The target is a DUF1844 domain-containing protein from Gemmatimonadota, and the sequence used here may be just one domain of it. The binding site is a mostly helical surface that mixes nonpolar patches with polar and acidic side chains.

Target sequence: MNPHFASIVLGLAHQANTALEGTLPPGAAEHGAGDARQVAQTLIDTLGMLEEKTKGNLEADEVQLLNETLVALRFRFVQQGQAEKVSDDGQA

Starting binder, a 91-residue minibinder: SRKEIIERVKRQLKSNKDFLEFVKRLAERYAKKGKLDKALKRIVRGLLGFIEKIELKKLKKEAGDDDEEVKKLLKEAKKLIKEIKKILEEN

A model of the two together, with the target as the first chain:
């Protein structure tokens, strides 16, 4: 396992997970909860790009880490979208 | 409002617990394969330190000491961190 690879994957995963719960860096929060979801989507897409660009060049445990991370984040992204729908209903 | 701050903190603590459970599963699997090397241990320890020393501390400060569920979630997150550290030390 290359430590720089693991650091990138786990670091981006943590940031994406944090953004999905609506926690953004200062300044980004001025755009509201929709921006947090866009930040999370961007981080997930970044990991997907990393998977595509590194295909055939990763060790088996690196492939597994990246794949499992993407599956978990994509599941959380869908769950967060359902929570956002509940908020919209409360405004109606 | 105070109530909405507490609920947001609870959601974030639950999310931190979910992430820590994922990290624990990762550490256990790599330990069983004999692939929990020094470099991976260092990365995981750094991430655990950031969560515990920065994020959990910030959430505790935001919520205060009055909510029992926040206290419980904080204790559970710290327990997960200790369990992961133990896996890293033993393997």
């Amino acid at each position: 396992m290359n430590p720089h690879f693991a650091s990138i994957v786990l670091g981006l995963a943590h940031q994406a997970n944090t953004a999905l719960e609506g926690t953004l860096p200062p300044g980004a929060a001025e755009h509201g909860a929709g921006d947090a979801r866009q930040v999370a989507q961007t981080l997930i897409d970044t990991l997907g790009m990393l998977e595509e660009k590194t295909k055939g060049n990763l060790e088996a445990d690196e492939v597994q880490l990246l794949n499992e991370t993407l599956v978990a984040l994509r599941f959380r992204f869908v769950q967060q979208g359902q929570a956002e729908k509940v908020s919209d209903d409360g405004q109606a | 409002s105070r109530k909405e701050i507490i609920e947001r903190v609870k959601r974030q603590l639950k999310s931190n617990k979910d992430f820590l459970e994922f990290v624990k599963r990762l550490a256990e699997r790599y330990a069983k394969k004999g692939k929990l090397d020094k470099a991976l241990k260092r990365i995981v320890r750094g991430l655990l330190g950031f969560i515990e020393k920065i994020e959990l501390k910030k959430l505790k400060k935001e919520a205060g000491d009055d909510d029992e569920e926040v206290k419980k979630l904080l204790k559970e997150a710290k327990k997960l961190i200790k369990e992961i550290k133990k896996i890293l030390e033993e393997n």

All structures and outcomes here were computed, and none was tested in the lab. A script chose the substitutions, always in the binder. Each mutant was built from and compared with the baseline, meaning the best design up to that point, and replaced it only by doing better.

## Mutant 1: Tyr30 to Phe

Tyr30, in the binder's first helix, lay against target Met1 and Asp61 and hydrogen-bonded to the Asp61 backbone. With Phe there, predicted binding was much stronger, and this became the baseline.

The ring kept both neighbors and added target Gln64 and Leu65, while binder Asp37 gained a hydrogen bond to the Met1 backbone. Shedding the hydroxyl probably let the ring settle into a position worth more than the lost bond.

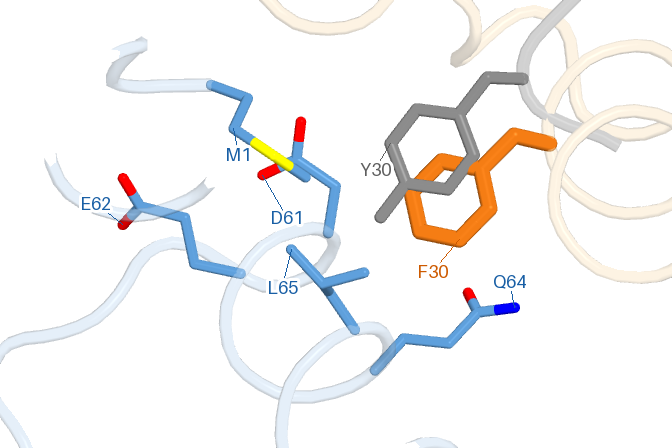
Tyr30 to Phe near target Met1, Asp61, Gln64 and Leu65, with the old side chain in gray, the new one in orange and target residues in blue. Each close-up shows one of several predicted models, with close polar atoms joined by dashes; the discussion ignores those that don't recur across predictions.

## Mutant 2: Ile43 to Val

In the second helix, Ile43 rested on target Pro3, Ala6 and Ser7. The Val mutant came out ahead in the prediction and was carried forward.

Val reached the same residues with one carbon fewer. It may fit more comfortably against these small side chains, though the contacts offered no clear explanation.

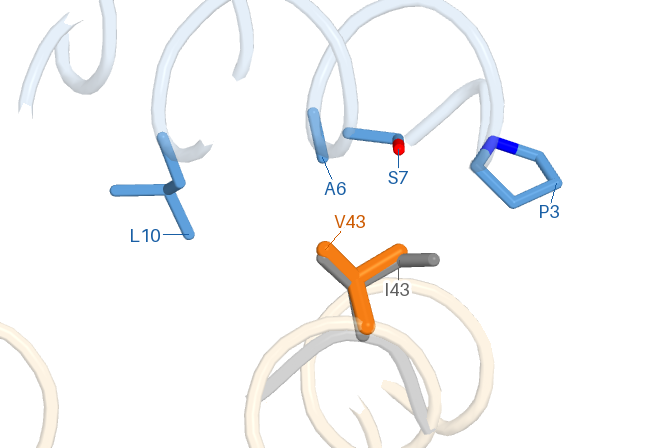
Ile43 to Val beside target Pro3, Ala6, Ser7 and Leu10.

## Mutant 3: Ser15 to Trp, Phe19 to Tyr, Val43 to Met

Ser15 hydrogen-bonded to target Asn17 and touched Glu21. Phe19 sat on target Ala13, His14 and Asn17, and Val43 on Pro3, Ala6 and Ser7. Together, the substitutions underperformed badly in silico.

The binder could no longer be placed reliably on the target. Every replacement was larger, so crowding was plausible, but none could be singled out.

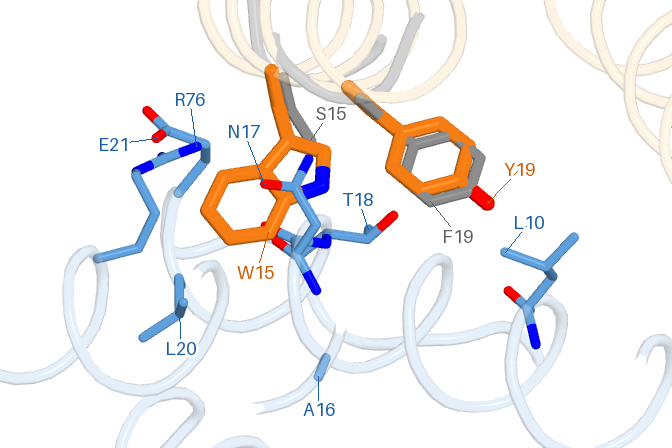
Ser15 to Trp and Phe19 to Tyr near target Leu10, Asn17 and Glu21, with the mutant laid onto the earlier design's pose.

## Mutant 4: Ser15 to Ala, Asp37 to Asn, Val43 to Ile

Ser15 bonded to target Asn17, and Val43 covered the patch around target Ala6. Asp37, in the binder's loop, bonded to the target's Met1 backbone but lay near the like-charged Asp61. This combination fell far behind in the prediction.

Ala15 lost the Asn17 bonds, Asn37 only grazed Met1, and Ile43 missed Ala6. Ile had already done worse than Val, so it probably explained some of the drop.

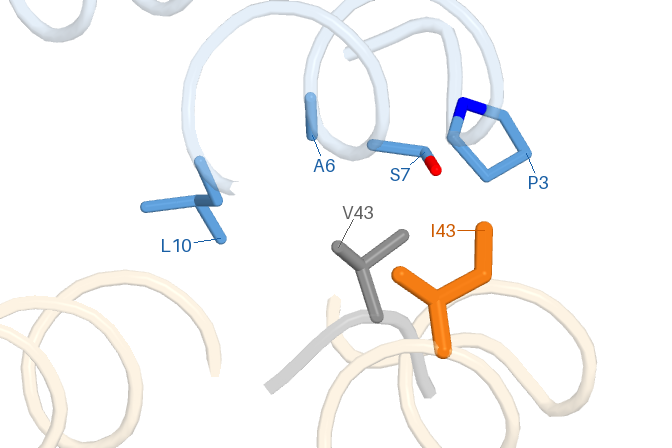
Val43 to Ile beside target Pro3, Ala6, Ser7 and Leu10.

## Mutant 5: Glu4 to Ala, Ser15 to Gly, Leu47 to His

Glu4 had no lasting contact with the target, Ser15 met target Asn17 and Glu21, and Leu47 leaned on target His14. The mutant outperformed the baseline in silico, and all three substitutions were kept.

Ala4 stayed off the interface, Gly15 made only light contact, and His47 rested on target Leu10. Binder Arg11 now reached target Glu21 and Gly22, hydrogen-bonding to the latter's backbone. Removing the serine side chain may have let the helix sit differently, although this mutant alone could not assign the credit.

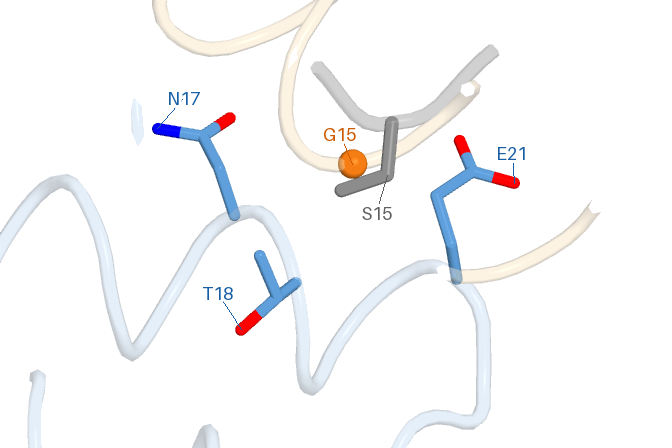
Ser15 to Gly facing target Asn17, Thr18 and Glu21.

## Mutant 6: Arg29 to Trp

Arg29, in the first helix, formed a salt bridge with target Glu68. Trp made predicted binding much weaker.

The new ring lay against target Gln64, and binder Leu26 also lost touch with Glu68. A bulky neutral group was probably a poor exchange for a positive charge beside this acid.

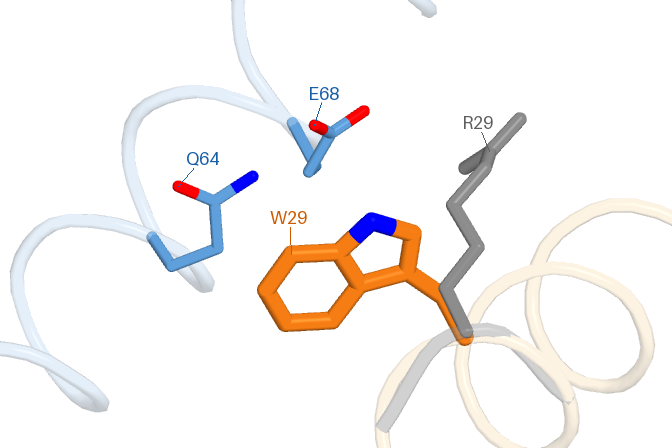
Arg29 to Trp near target Gln64 and Glu68.

## Mutant 7: Arg11 to Lys

Arg11 lay across target Glu21 and Gly22 and bonded to the Gly22 backbone. Predicted binding was essentially unchanged with Lys, so the baseline stayed.

Lys only brushed target Glu21, Gly22 and Thr23, while binder Lys33 and Asp37 picked up contacts elsewhere. The backbone bond seemed dispensable, at least with the positive charge preserved.

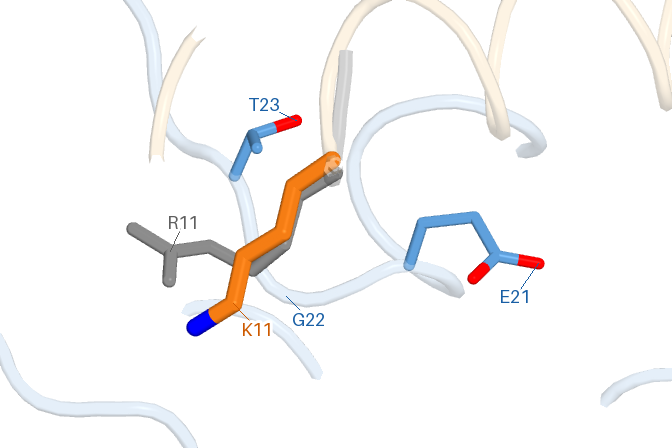
Arg11 to Lys near target Glu21, Gly22 and Thr23.

## Mutant 8: Lys14 to Pro, Phe19 to Lys, Lys35 to Arg

Lys14 touched target Glu21, and Phe19 covered target Leu10, Ala13, His14 and Asn17. From the loop, Lys35 hydrogen-bonded to target Gln64. In silico, the mutant underperformed by a wide margin.

No dependable bound arrangement emerged. Proline disrupts helices, and lysine would put a charge on a partly nonpolar patch, so either could have been responsible.

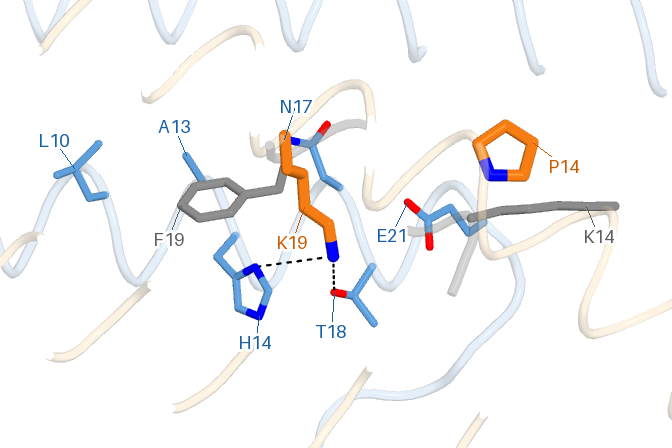
Phe19 to Lys and Lys14 to Pro near target Leu10, Ala13, His14, Asn17 and Glu21.

## Mutant 9: Lys14 to His

Lys14 rested against target Glu21 from the first helix. The His version came out behind in the prediction.

His still touched Glu21, but binder Arg11 lost its bond to the target's Gly22 backbone. Histidine is usually uncharged, so it probably complemented the glutamate less well than lysine.

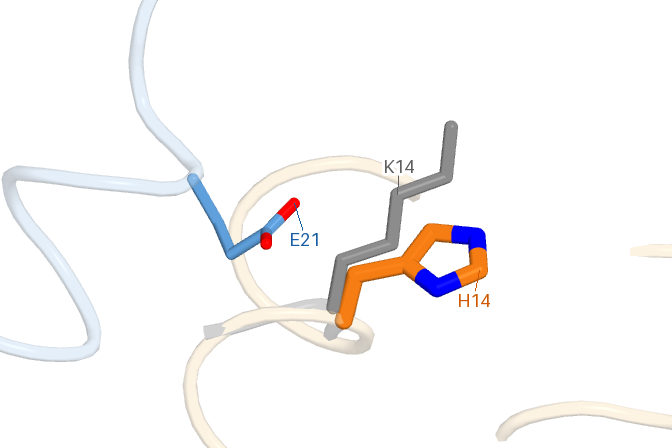
Lys14 to His beside target Glu21.

## Mutant 10: Arg11 to Glu

Arg11 contacted target Glu21 and the Gly22 backbone. Reversing its charge gave weaker predicted binding.

Glu made only glancing contact with target Glu21, Gly22 and Thr23. Lys had been just as loosely engaged at no cost, which pointed to charge: an acid here was probably repelled by Glu21.

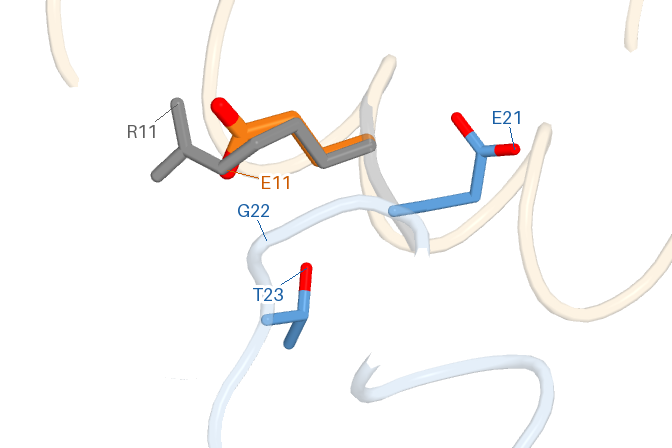
Arg11 to Glu near target Glu21, Gly22 and Thr23.

## Mutant 11: Asp18 to Phe, Phe30 to Tyr, Val43 to Ala

Asp18 touched target Asn17 and Glu21 and formed a salt bridge with Arg76. Phe30 sat among target Met1, Asp61, Gln64 and Leu65, and Val43 on Pro3, Ala6 and Ser7. The mutant underperformed the baseline in silico.

Phe18 touched Glu21 and Arg76 but could not form the salt bridge, and Ala43 fell short of Pro3. Tyr30 bonded to the Asp61 and Leu65 backbones but no longer packed against Leu65. Its return probably contributed, given Phe's earlier advantage.

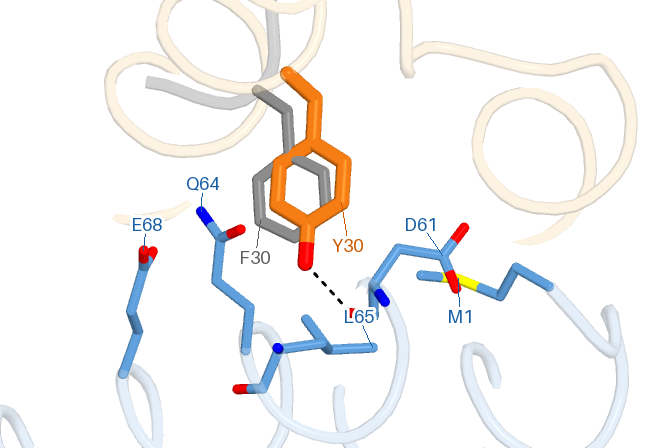
Phe30 to Tyr among target Met1, Asp61, Gln64 and Leu65.

## Mutant 12: Gly15 to Ser

Gly15 lightly touched target Asn17, Thr18 and Glu21. Predicted binding was weaker with serine restored.

Ser hydrogen-bonded to Asn17 and Thr18, yet binder Arg11 lost its contacts with target Glu21 and Gly22. This isolated a benefit of glycine and suggested that room for the helix to settle mattered more than extra hydrogen bonds.

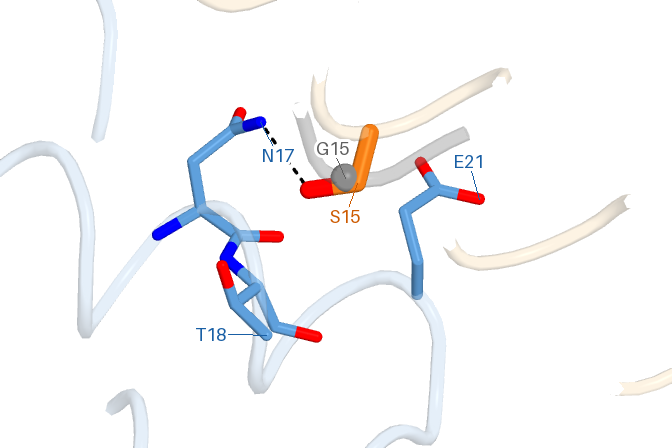
Gly15 to Ser facing target Asn17, Thr18 and Glu21.

## Mutant 13: Lys33 to Thr

Lys33, late in the first helix, just grazed target Gln64. The Thr mutant finished about level in the prediction and was not adopted.

Thr made no persistent contact, and binder Phe30 lost touch with target Met1. Position 33 apparently contributed little in this baseline.

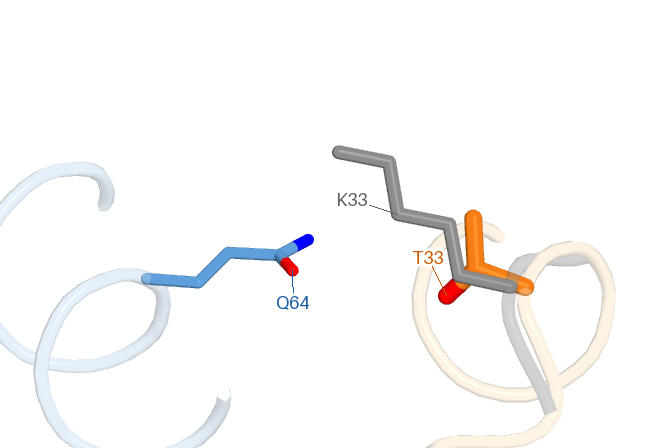
Lys33 to Thr near target Gln64.

## Mutant 14: Phe30 to Leu, Lys33 to Glu, Glu55 to Asp

Phe30 occupied the patch around target Leu65, and Lys33 brushed target Gln64. Glu55, in the second helix, hydrogen-bonded to target His14. The prediction put this mutant far behind.

Asp55 kept its bond, but neither Leu30 nor Glu33 stayed in contact with the target. Losing the ring was a likely cause, though an added acid near this acidic surface may also have hurt.

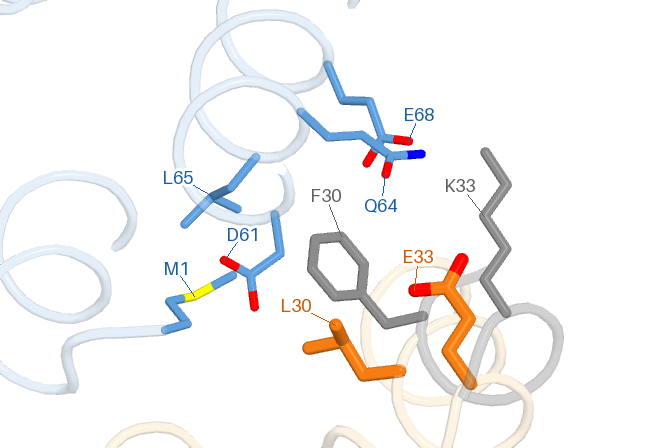
Phe30 to Leu and Lys33 to Glu near target Met1, Asp61, Gln64, Leu65 and Glu68.

## Mutant 15: Ile51 to Thr

Ile51 pressed against target His14 from the second helix. Predicted binding became much weaker with Thr.

The smaller, more polar side chain scarcely reached His14, and binder Arg11 and Gln12 lost contacts with target Gly22 and Thr23. Nonpolar cover for the histidine ring probably helped hold this end of the interface in place.

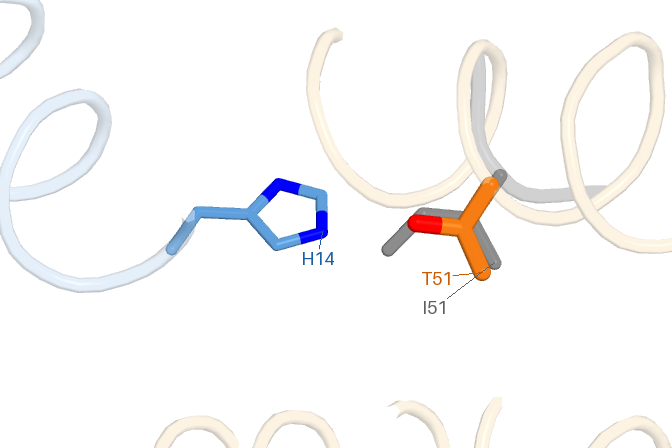
Ile51 to Thr beside target His14.

## Mutant 16: Phe30 to Leu

Phe30 spanned target Met1, Asp61, Gln64 and Leu65. Leu, now on its own, underperformed heavily in silico.

It retained only Met1, and contacts shifted elsewhere: binder Lys35 paired with target Asp61, while Arg11 left target Glu21 and Gly22. Being hydrophobic was apparently not enough for a patch that suited a broad, flat ring.

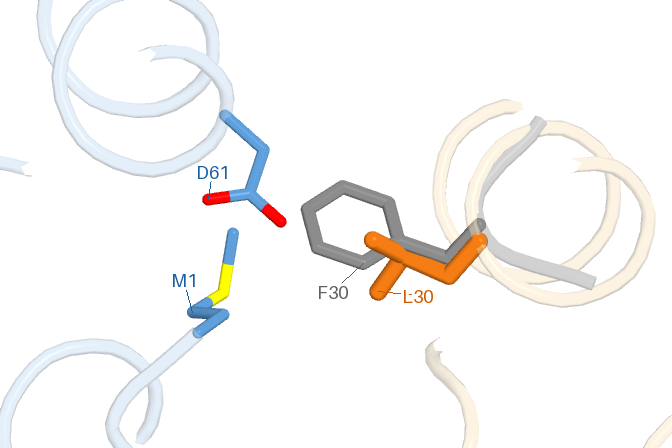
Phe30 to Leu near target Met1 and Asp61, with the old binder laid onto the new pose.

## Mutant 17: Arg29 to Lys

Arg29 paired with target Glu68. Swapping in Lys left predicted binding about the same, and the baseline kept Arg.

Lys preserved the salt bridge and also lay against Glu68. Set beside the Trp result, this suggested that either long, positive side chain would serve.

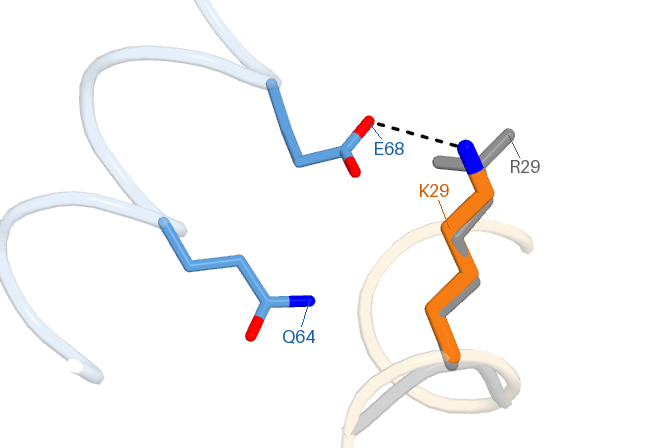
Arg29 to Lys near target Gln64 and Glu68.

## Mutant 18: Asn16 to Val, Arg29 to Glu, Glu55 to Asp

Asn16 and Glu55 hydrogen-bonded to target His14 from different helices, and Arg29 made its salt bridge with target Glu68. The mutant came out far behind in the prediction.

Val16 had no stable contact, Asp55 hardly reached His14, and Glu29 only skimmed Glu68. Lost hydrogen bonds and charge repulsion were both plausible causes, but their shares could not be separated.

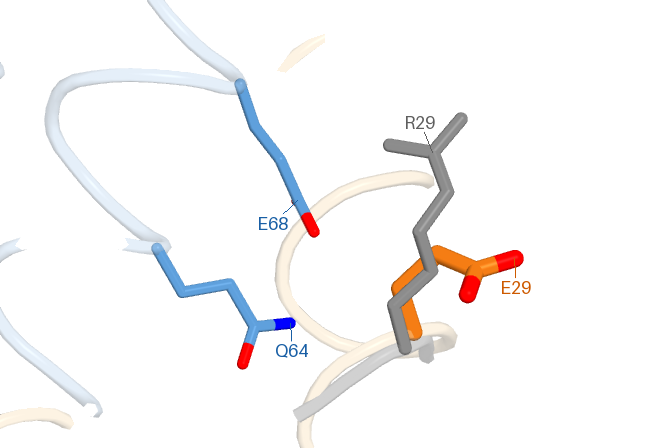
Arg29 to Glu near target Gln64 and Glu68.

## What this target wants

The best design was mutant 5, which carried Glu4 to Ala, Ser15 to Gly, Tyr30 to Phe, Ile43 to Val and Leu47 to His. Its predicted binding was much stronger than the starting binder's, and its interface was modelled with confidence.

Final binder: SRKAIIERVKRQLKGNKDFLEFVKRLAERFAKKGKLDKALKRVVRGHLGFIEKIELKKLKKEAGDDDEEVKKLLKEAKKLIKEIKKILEEN

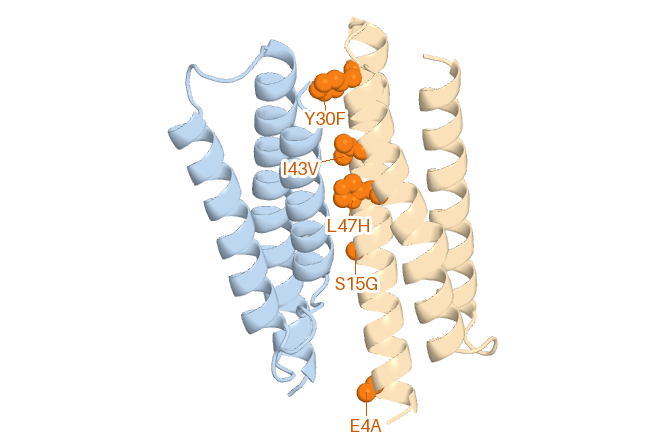
The whole final complex, with the target in pale blue, the binder in pale orange and side chains that differ from the start as orange spheres.

The predictions favored well-fitted nonpolar side chains on the binder: Phe30 against target Met1, Asp61, Gln64 and Leu65, Ile51 against His14, and the compact Val43 against Pro3, Ala6 and Ser7. At position 15, opposite target Asn17, they preferred Gly to Ser.

They also favored positive charges facing the target's acids, with Arg or Lys at binder position 29 for Glu68, and Arg or Lys at 11 and Lys at 14 for Glu21.

Other contacts were less firmly established because they changed only in combinations. These included binder Phe19 on target Leu10 and Ala13, His47 on Leu10, Asp18 with Arg76, and Asn16 and Glu55 with His14.

The predictions argued against Tyr or Leu at binder position 30, Thr at 51, Trp at 29, His at 14 and Glu at 11. They also cautioned against chasing hydrogen bonds, since Tyr30 and Ser15 each made bonds that their better-performing replacements did without.